Engineer: A phenylalanine on a helix, beside a strand open to pairing, marks this site on a bacterial acyl-CoA thioester hydrolase.

The target sequence is: MAHRFTCTERVQFSDTDMAGIVHFSNFFRYMERVEHAFFRSLGFSIVDPLEPGQERVGWPRVHASCDYMAPLRFEEEFECELIVEEVRSKVLRHLIRFWKKDGTLAAEGRITAACVRKDPTTGQMKAVAIPQRFVDKIEAAPPELLKRPEKIIPG

The starting minibinder is: GVSYISTEMYFYYDDDGSLTKVIEVLRISFDGKDEIYANVYYTDDDGEEREIYLQVTEDELEEIINS

Folding the sequences together gives this model.
């Protein structure tokens, strides 16, 4: 059962404005990549063959948010920390923190994704219960991990 | 000065799973004054992508989100 995932990223030139600072809109793209990396770390992919009796589901985002505390700059390496905030019957919610190397919290965001299935006959998308194969591997984090950290002394 | 900046995004899909509207919300607090801006992206009846930029109150934002 997993409730936390981390990876390292580096700011690309295309992520930044003329001052070399990441434009806040790119944080949603970072969060999407971290979410996909989390699923991949659990063995899930949209292209992998399914076992007999399993149905393919999608995870469209229905809401995202991000609070910005400190800038990320061109060429800077940073840590992405994904914490599973909530597992509902048809919905996953992730908390994602972006940490500078010196321990500063640069941003903290959330993604809410609904579990959906496409009816192969009608093409309609319906919200469905999260398949057991995900429920067996994903758990909500302990509540103490969800509390935003206190200000960290810059190094 | 600015005391915080945050963004939110709301994603809307039609029955076939196509993304039809996105609302991007920017909240800024400056010198104790809170401002809310919404960019609404949608596809019109002619298939053209459109963008509307608004400064809104909380009540107006709630109305837009739930429309």
């Amino acid at each position: 059962m997993a409730h936390r995932f981390t990876c390292t990223e580096r700011v690309q030139f295309s992520d930044t404005d003329m001052a070399g600072i990441v434009h806040f809109s790119n944080f949603f793209r970072y969060m999407e990549r971290v979410e996909h990396a989390f699923f991949r770390s659990l063995g899930f992919s949209i292209v992998d063959p399914l076992e007999p009796g399993q149905e393919r589901v999608g995870w469209p985002r229905v809401h995202a948010s991000c609070d910005y505390m400190a800038p990320l700059r061109f060429e800077e390496e940073f840590e992405c920390e994904l914490i599973v905030e909530e597992v509902r019957s048809k919905v996953l919610r992730h908390l994602i923190r972006f940490w500078k190397k010196d321990g500063t919290l640069a941003a903290e965001g959330r993604i809410t994704a609904a579990c959906v299935r496409k009816d192969p006959t009608t093409g309609q998308m319906k919200a469905v219960a999260i398949p057991q194969r995900f429920v067996d591997k994903i758990e909500a984090a302990p509540p103490e991990l969800l509390k935003r950290p206190e200000k960290i002394i810059p190094g | 000065g600015v005391s915080y900046i945050s963004t939110e995004m709301y994603f809307y899909y039609d029955d076939d799973g196509s993304l039809t509207k996105v609302i991007e919300v920017l909240r800024i607090s400056f010198d104790g004054k809170d401002e809310i801006y919404a960019n609404v992206y949608y596809t019109d009846d002619d298939g053209e992508e459109r963008e509307i930029y608004l400064q809104v109150t909380e009540d107006e934002l709630e109305e837009i989100i739930n429309s």

How do they meet?

Analyst: Every structure and binding effect here is computed, not measured. The binder's first strand pairs with the target's backbone from V62 to Y68, placing binder T7 and M9 against that phenylalanine, target F28.

Engineer: Take M9I, T43I and R50Y. Binder M9 also hydrogen-bonds to target A64 through the backbone, while T43 and R50, on strands three and four, have no steady target contact. What happens?

Analyst: This variant is expected to hurt, so the start remains the working design. I9 keeps methionine's contacts and the other two gain none, leaving the loss unexplained.

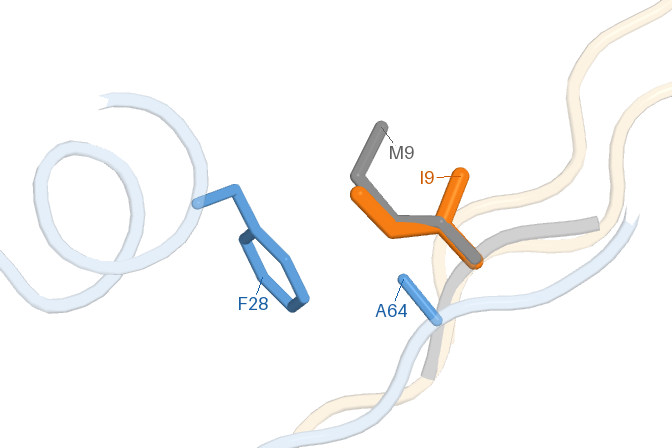
M9I beside target F28 and A64, with the old side chain gray, the new one orange and target residues blue. Throughout, dashed lines are the polar contacts of just the one model drawn; the discussion ignores those that don't recur across predictions.

Engineer: What about M9Y, F11Y and Y13E? Along from M9, binder F11 lies against target R61, V62 and H63, and Y13 touches target P60 and bonds to R61's backbone.

Analyst: They are expected to hurt badly, with no reliable placement of the binder. Crowding near target F28 or losing the ring against P60 could contribute.

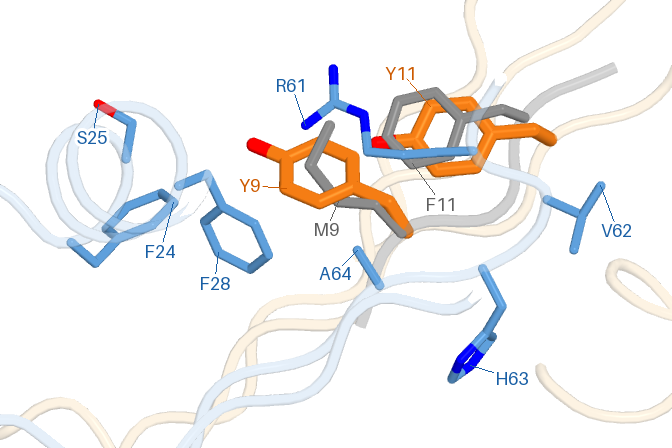
F11Y and M9Y with target F28 and R61 through A64.

Engineer: And I5R alone? Binder I5, early in the first strand, rests on target Y68 and pairs with its backbone.

Analyst: That is expected to help, and R5 enters the working design. It keeps only the backbone bond, but binder Y4 and L26 now meet target F24. The benefit may come from that neighboring packing.

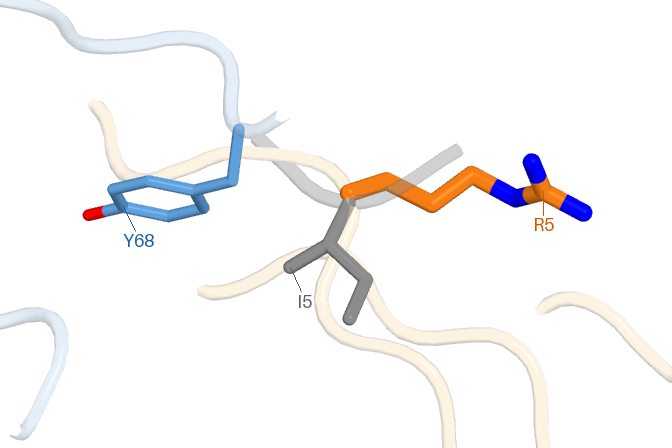
I5R beside target Y68.

Engineer: Consider S6V, T7Y and Y10S. Binder S6 touches target D67, Y10 touches target H63, and T7 sits against target F28 and Y68, bonding to Y68 and C66's backbone.

Analyst: Expect these to hurt greatly. No dependable complex emerges. Tyrosine may be too large for threonine's space, though the other changes could share the blame.

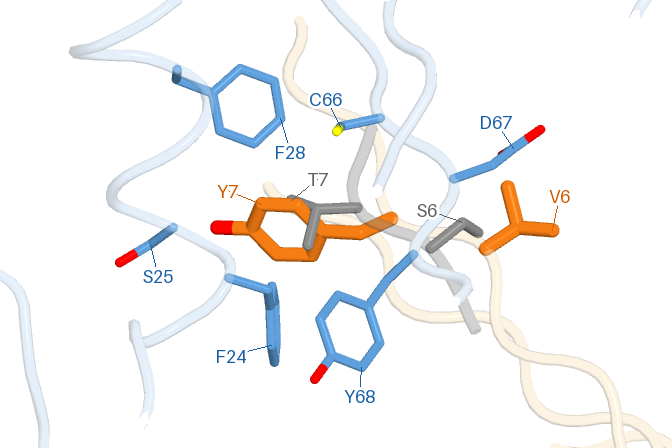
T7Y and S6V with target F24, F28, D67 and Y68.

Engineer: How about S6Y, Y13F and L26I? The old side chains meet target D67, P60 and F24 respectively, and binder Y13 also bonds to target R61.

Analyst: This set is expected to hurt severely, leaving the binder's position uncertain. Phenylalanine lacks the hydroxyl that presumably bonds to R61, but that is only one possible cause.

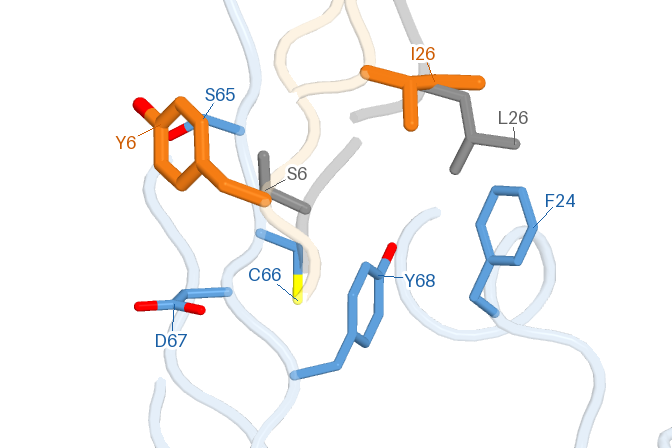
S6Y and L26I with target F24 and S65 through Y68.

Engineer: Suppose the changes are R5E, M9S and F11E. These positions pair with target Y68, A64 and V62, and the latter two cover target F28 and R61 through H63.

Analyst: They are expected to hurt a great deal. There is no trustworthy arrangement to inspect, but replacing two large nonpolar side chains with polar ones plausibly removes needed packing.

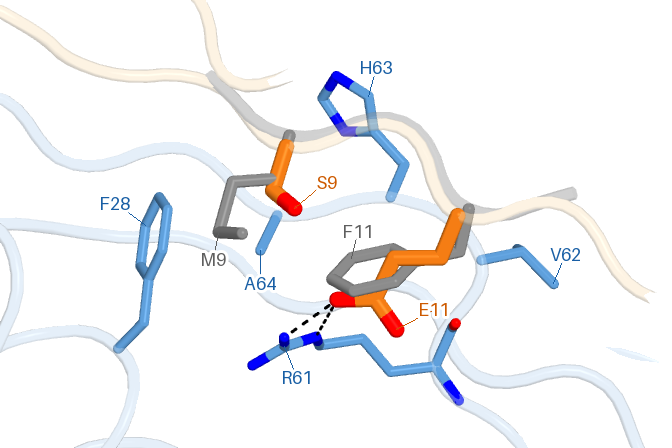
M9S and F11E with target F28 and R61 through A64.

Engineer: What of E8A, D15V and D16S? Binder E8 bonds to target H63 and touches S65. In the binder's loop, D15 meets target Q124 and M125's backbone, while D16 grazes G123 and M125.

Analyst: Together they are expected to hurt sharply, and the binder finds no convincing position. Losing the H63 bond may matter, as may altering the loop.

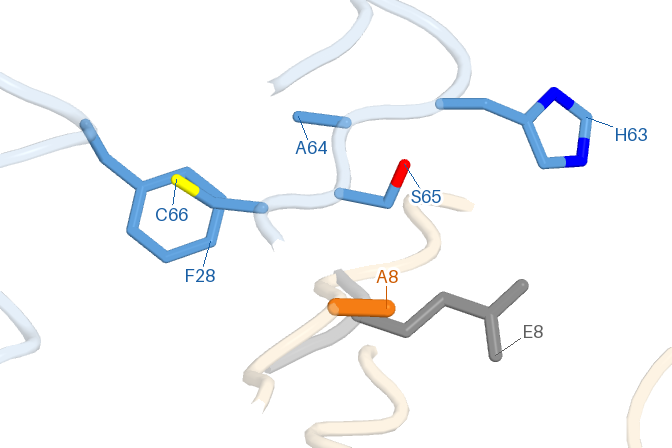
E8A with target H63, S65 and nearby residues.

Engineer: And R5E by itself, where arginine holds just the backbone bond to target Y68?

Analyst: It is expected to hurt, so R5 stays. The bond survives, and binder T7 gains contact with target F24. A negative charge near target D67 might be unfavorable, but no direct contact establishes that.

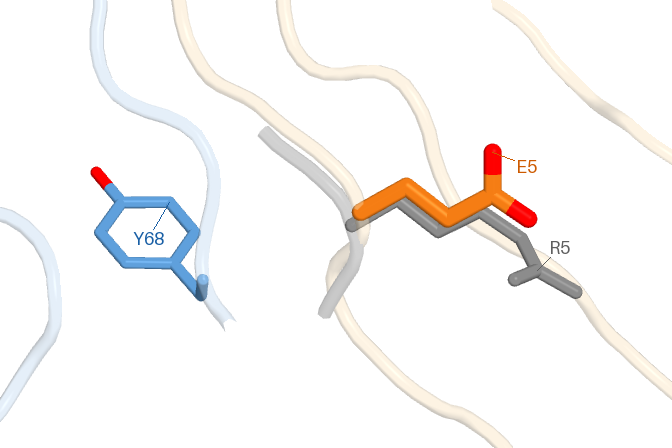
R5E beside target Y68.

Engineer: Take R5H, E8Q and D16L, at the binder positions that pair with target Y68, bond to H63 and brush the target's G123 and M125.

Analyst: The combination is expected to hurt heavily. H5 keeps the backbone bond and L16 only skims target T122 through M125. Q8 still touches target S65 but loses H63, suggesting that the histidine prefers a carboxylate partner, though this change is not isolated.

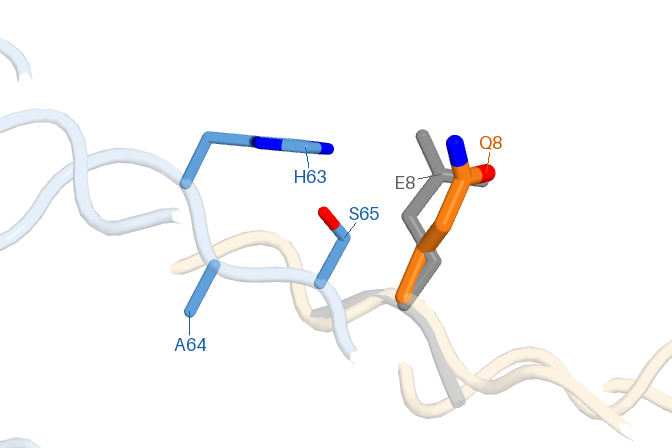
E8Q beside target H63, A64 and S65.

Engineer: What about T7A, Y10F and F30I? Binder T7 touches target F28 and bonds to Y68, Y10 leans on target H63, and F30, on strand two, has no steady target partner.

Analyst: These are expected to help, and all three carry forward. A7 gives up the Y68 hydrogen bond but nestles among target F24, F28 and Y68, still paired with C66. F10 keeps H63, and I30 stays out of contact. Binder Y4 gains target H23 and a bond to F24's backbone, binder E24 reaches target F24, and binder F11 loses its bond to V62. A small methyl group may let the aromatic cluster settle closer, although the credit belongs to the set.

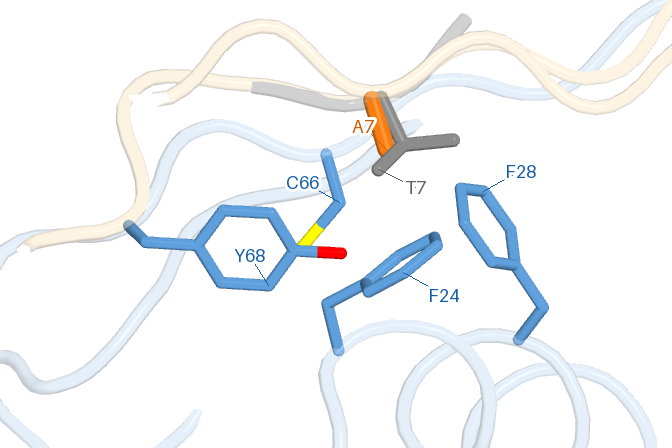
T7A among target F24, F28, C66 and Y68.

Engineer: Consider R5M, M9L and Y12E. Binder R5 pairs with target Y68, M9 meets target F28 and A64's backbone, and Y12, on the same strand, makes no lasting contact.

Analyst: The expected effect is neutral, so the working design stands. M5 adds packing against target F24 and Y68, and L9 against A64, but binder Y4 loses target H23 and F24. Gains and losses may cancel.

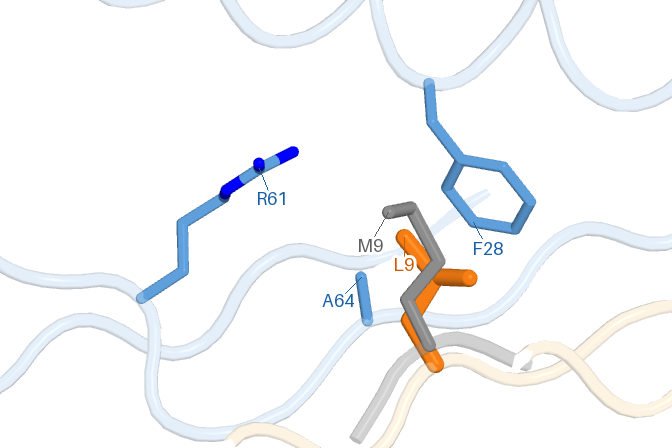
M9L with target F28, R61 and A64.

Engineer: And K21R, on the binder's second strand, where lysine has no steady target contact?

Analyst: It is expected neither to help nor to hurt, and is not kept. Arginine preserves the charge and likewise finds no partner, which probably explains the tie.

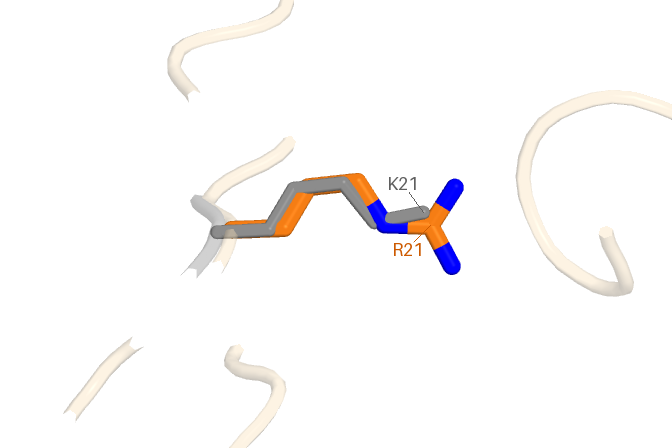
K21R, with no target residue near enough to draw.

Engineer: How do R5N, A7L and D15T fare? Binder R5 pairs with target Y68, A7 sits in the target's aromatic cluster, and D15 meets target Q124 and M125.

Analyst: They are expected to hurt substantially. All three keep their backbone bonds and binder F11 regains its own, but T15 loses target Q124. L7 additionally reaches target S25, while binder Y4 loses target H23, Y68 and its bond to F24. Leucine may wedge the surfaces apart, consistent with the earlier tyrosine variant, though neither isolates position 7.

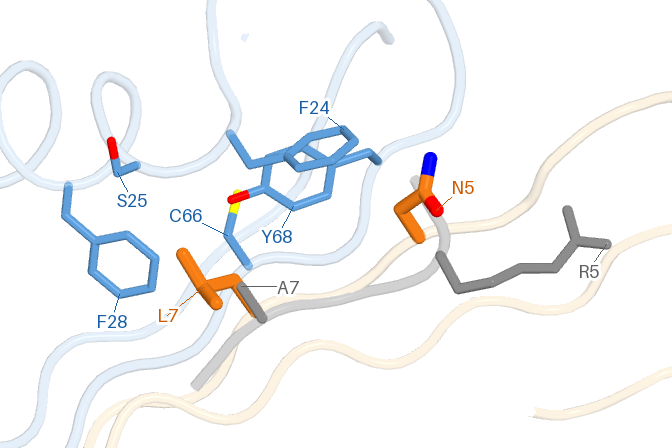
A7L and R5N with target F24, S25, F28 and Y68.

Engineer: Suppose R5M, A7T and M9Q, where the old residues pair with target Y68, C66 and A64, and the latter two touch F28.

Analyst: Expect that to hurt badly. M5 lies against target F24 and Y68, T7 restores its Y68 bond, and Q9 keeps methionine's contacts. Binder Y4 loses target H23 and F24, as it does in the neutral M5 variant. That points toward the polar amide against F28, the returning threonine, or both.

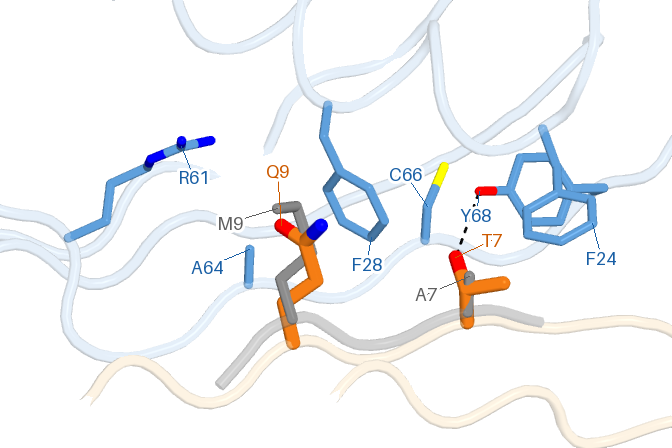
A7T and M9Q with target F24, F28, A64 and Y68.

Engineer: What of R5M, M9L and E35Y? Binder R5 and M9 still meet target Y68, F28 and A64, while E35, on strand three, has no stable target contact.

Analyst: This variant is expected to help and becomes the working design. M5 covers target F24 and Y68, L9 fits against F28 and A64, and binder Y4 again loses target H23 and F24. Nonpolar side chains plausibly suit that patch, yet the same pair is neutral alongside Y12E. Either E35Y contributes or Y12E masks a benefit. Neither position steadily touches the target, so the contacts cannot decide.

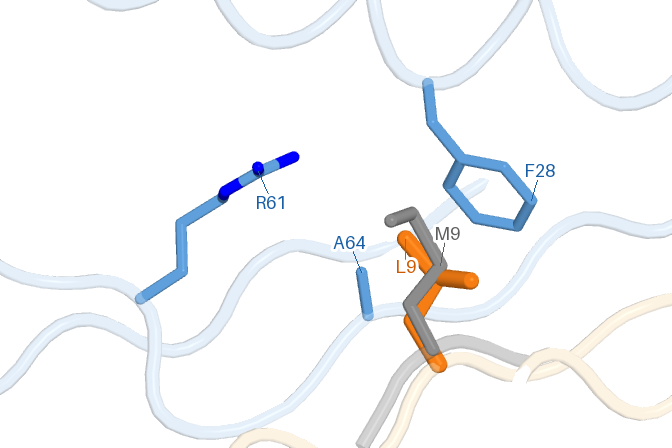
M9L with target F28, R61 and A64.

Engineer: And V22K, on the binder's second strand, where valine makes no lasting target contact?

Analyst: No appreciable difference is expected, so V22 stays. Lysine finds no partner, and binder D15 loses its packing against target Q124, apparently at little cost.

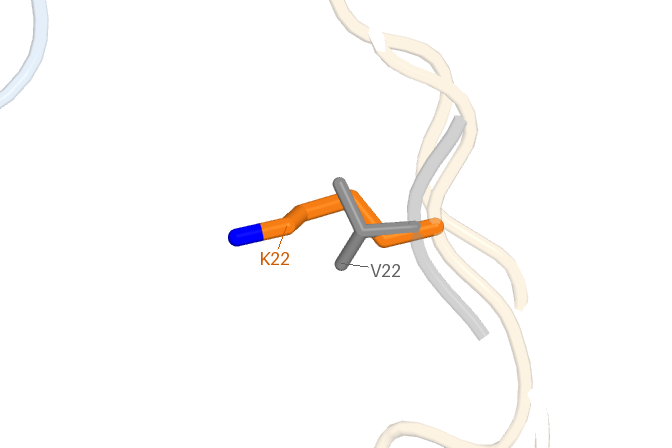
V22K, with no target residue near enough to draw.

Engineer: Which design comes out best overall?

Analyst: The one carrying I5M, T7A, M9L, Y10F, F30I and E35Y. It is predicted to be far better than the start, with a confidently modelled interface.

Its sequence is: GVSYMSAELFFYYDDDGSLTKVIEVLRISIDGKDYIYANVYYTDDDGEEREIYLQVTEDELEEIINS

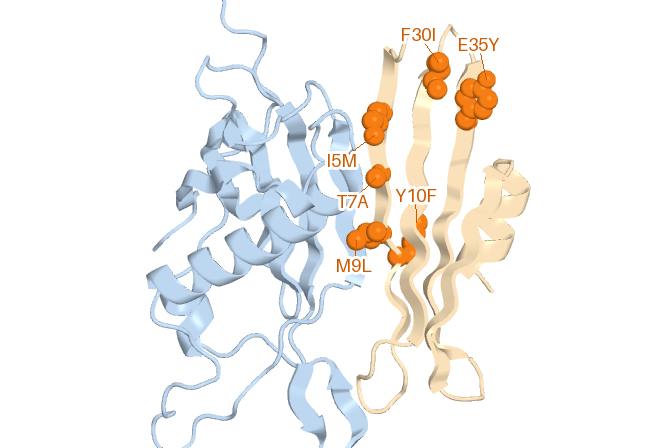
The final complex, with the target pale blue, the binder pale orange and side chains that differ from the start as orange spheres.

Engineer: So what does this target want from a binder?

Analyst: The predictions favor a strand whose positions 5, 7 and 9 pair with the backbone of target Y68, C66 and A64. Facing the target's F24, F28 and Y68, the preferred combination is methionine at 5, a small alanine at 7 and a nonpolar leucine at 9, with binder E24 and L26 also covering target F24. They favor keeping glutamate at 8 and an aromatic ring at 10 against target H63, phenylalanine at 11 along target R61 through A64, tyrosine at 13 for P60 and R61, and a backbone bond from 15 to target M125.

They disfavor glutamate at binder position 5. Less certainly, since those changes come in groups, they also argue against bulk at 7, polar replacements at 9 and 11, and giving up the hydrogen bonds of binder E8 and Y13.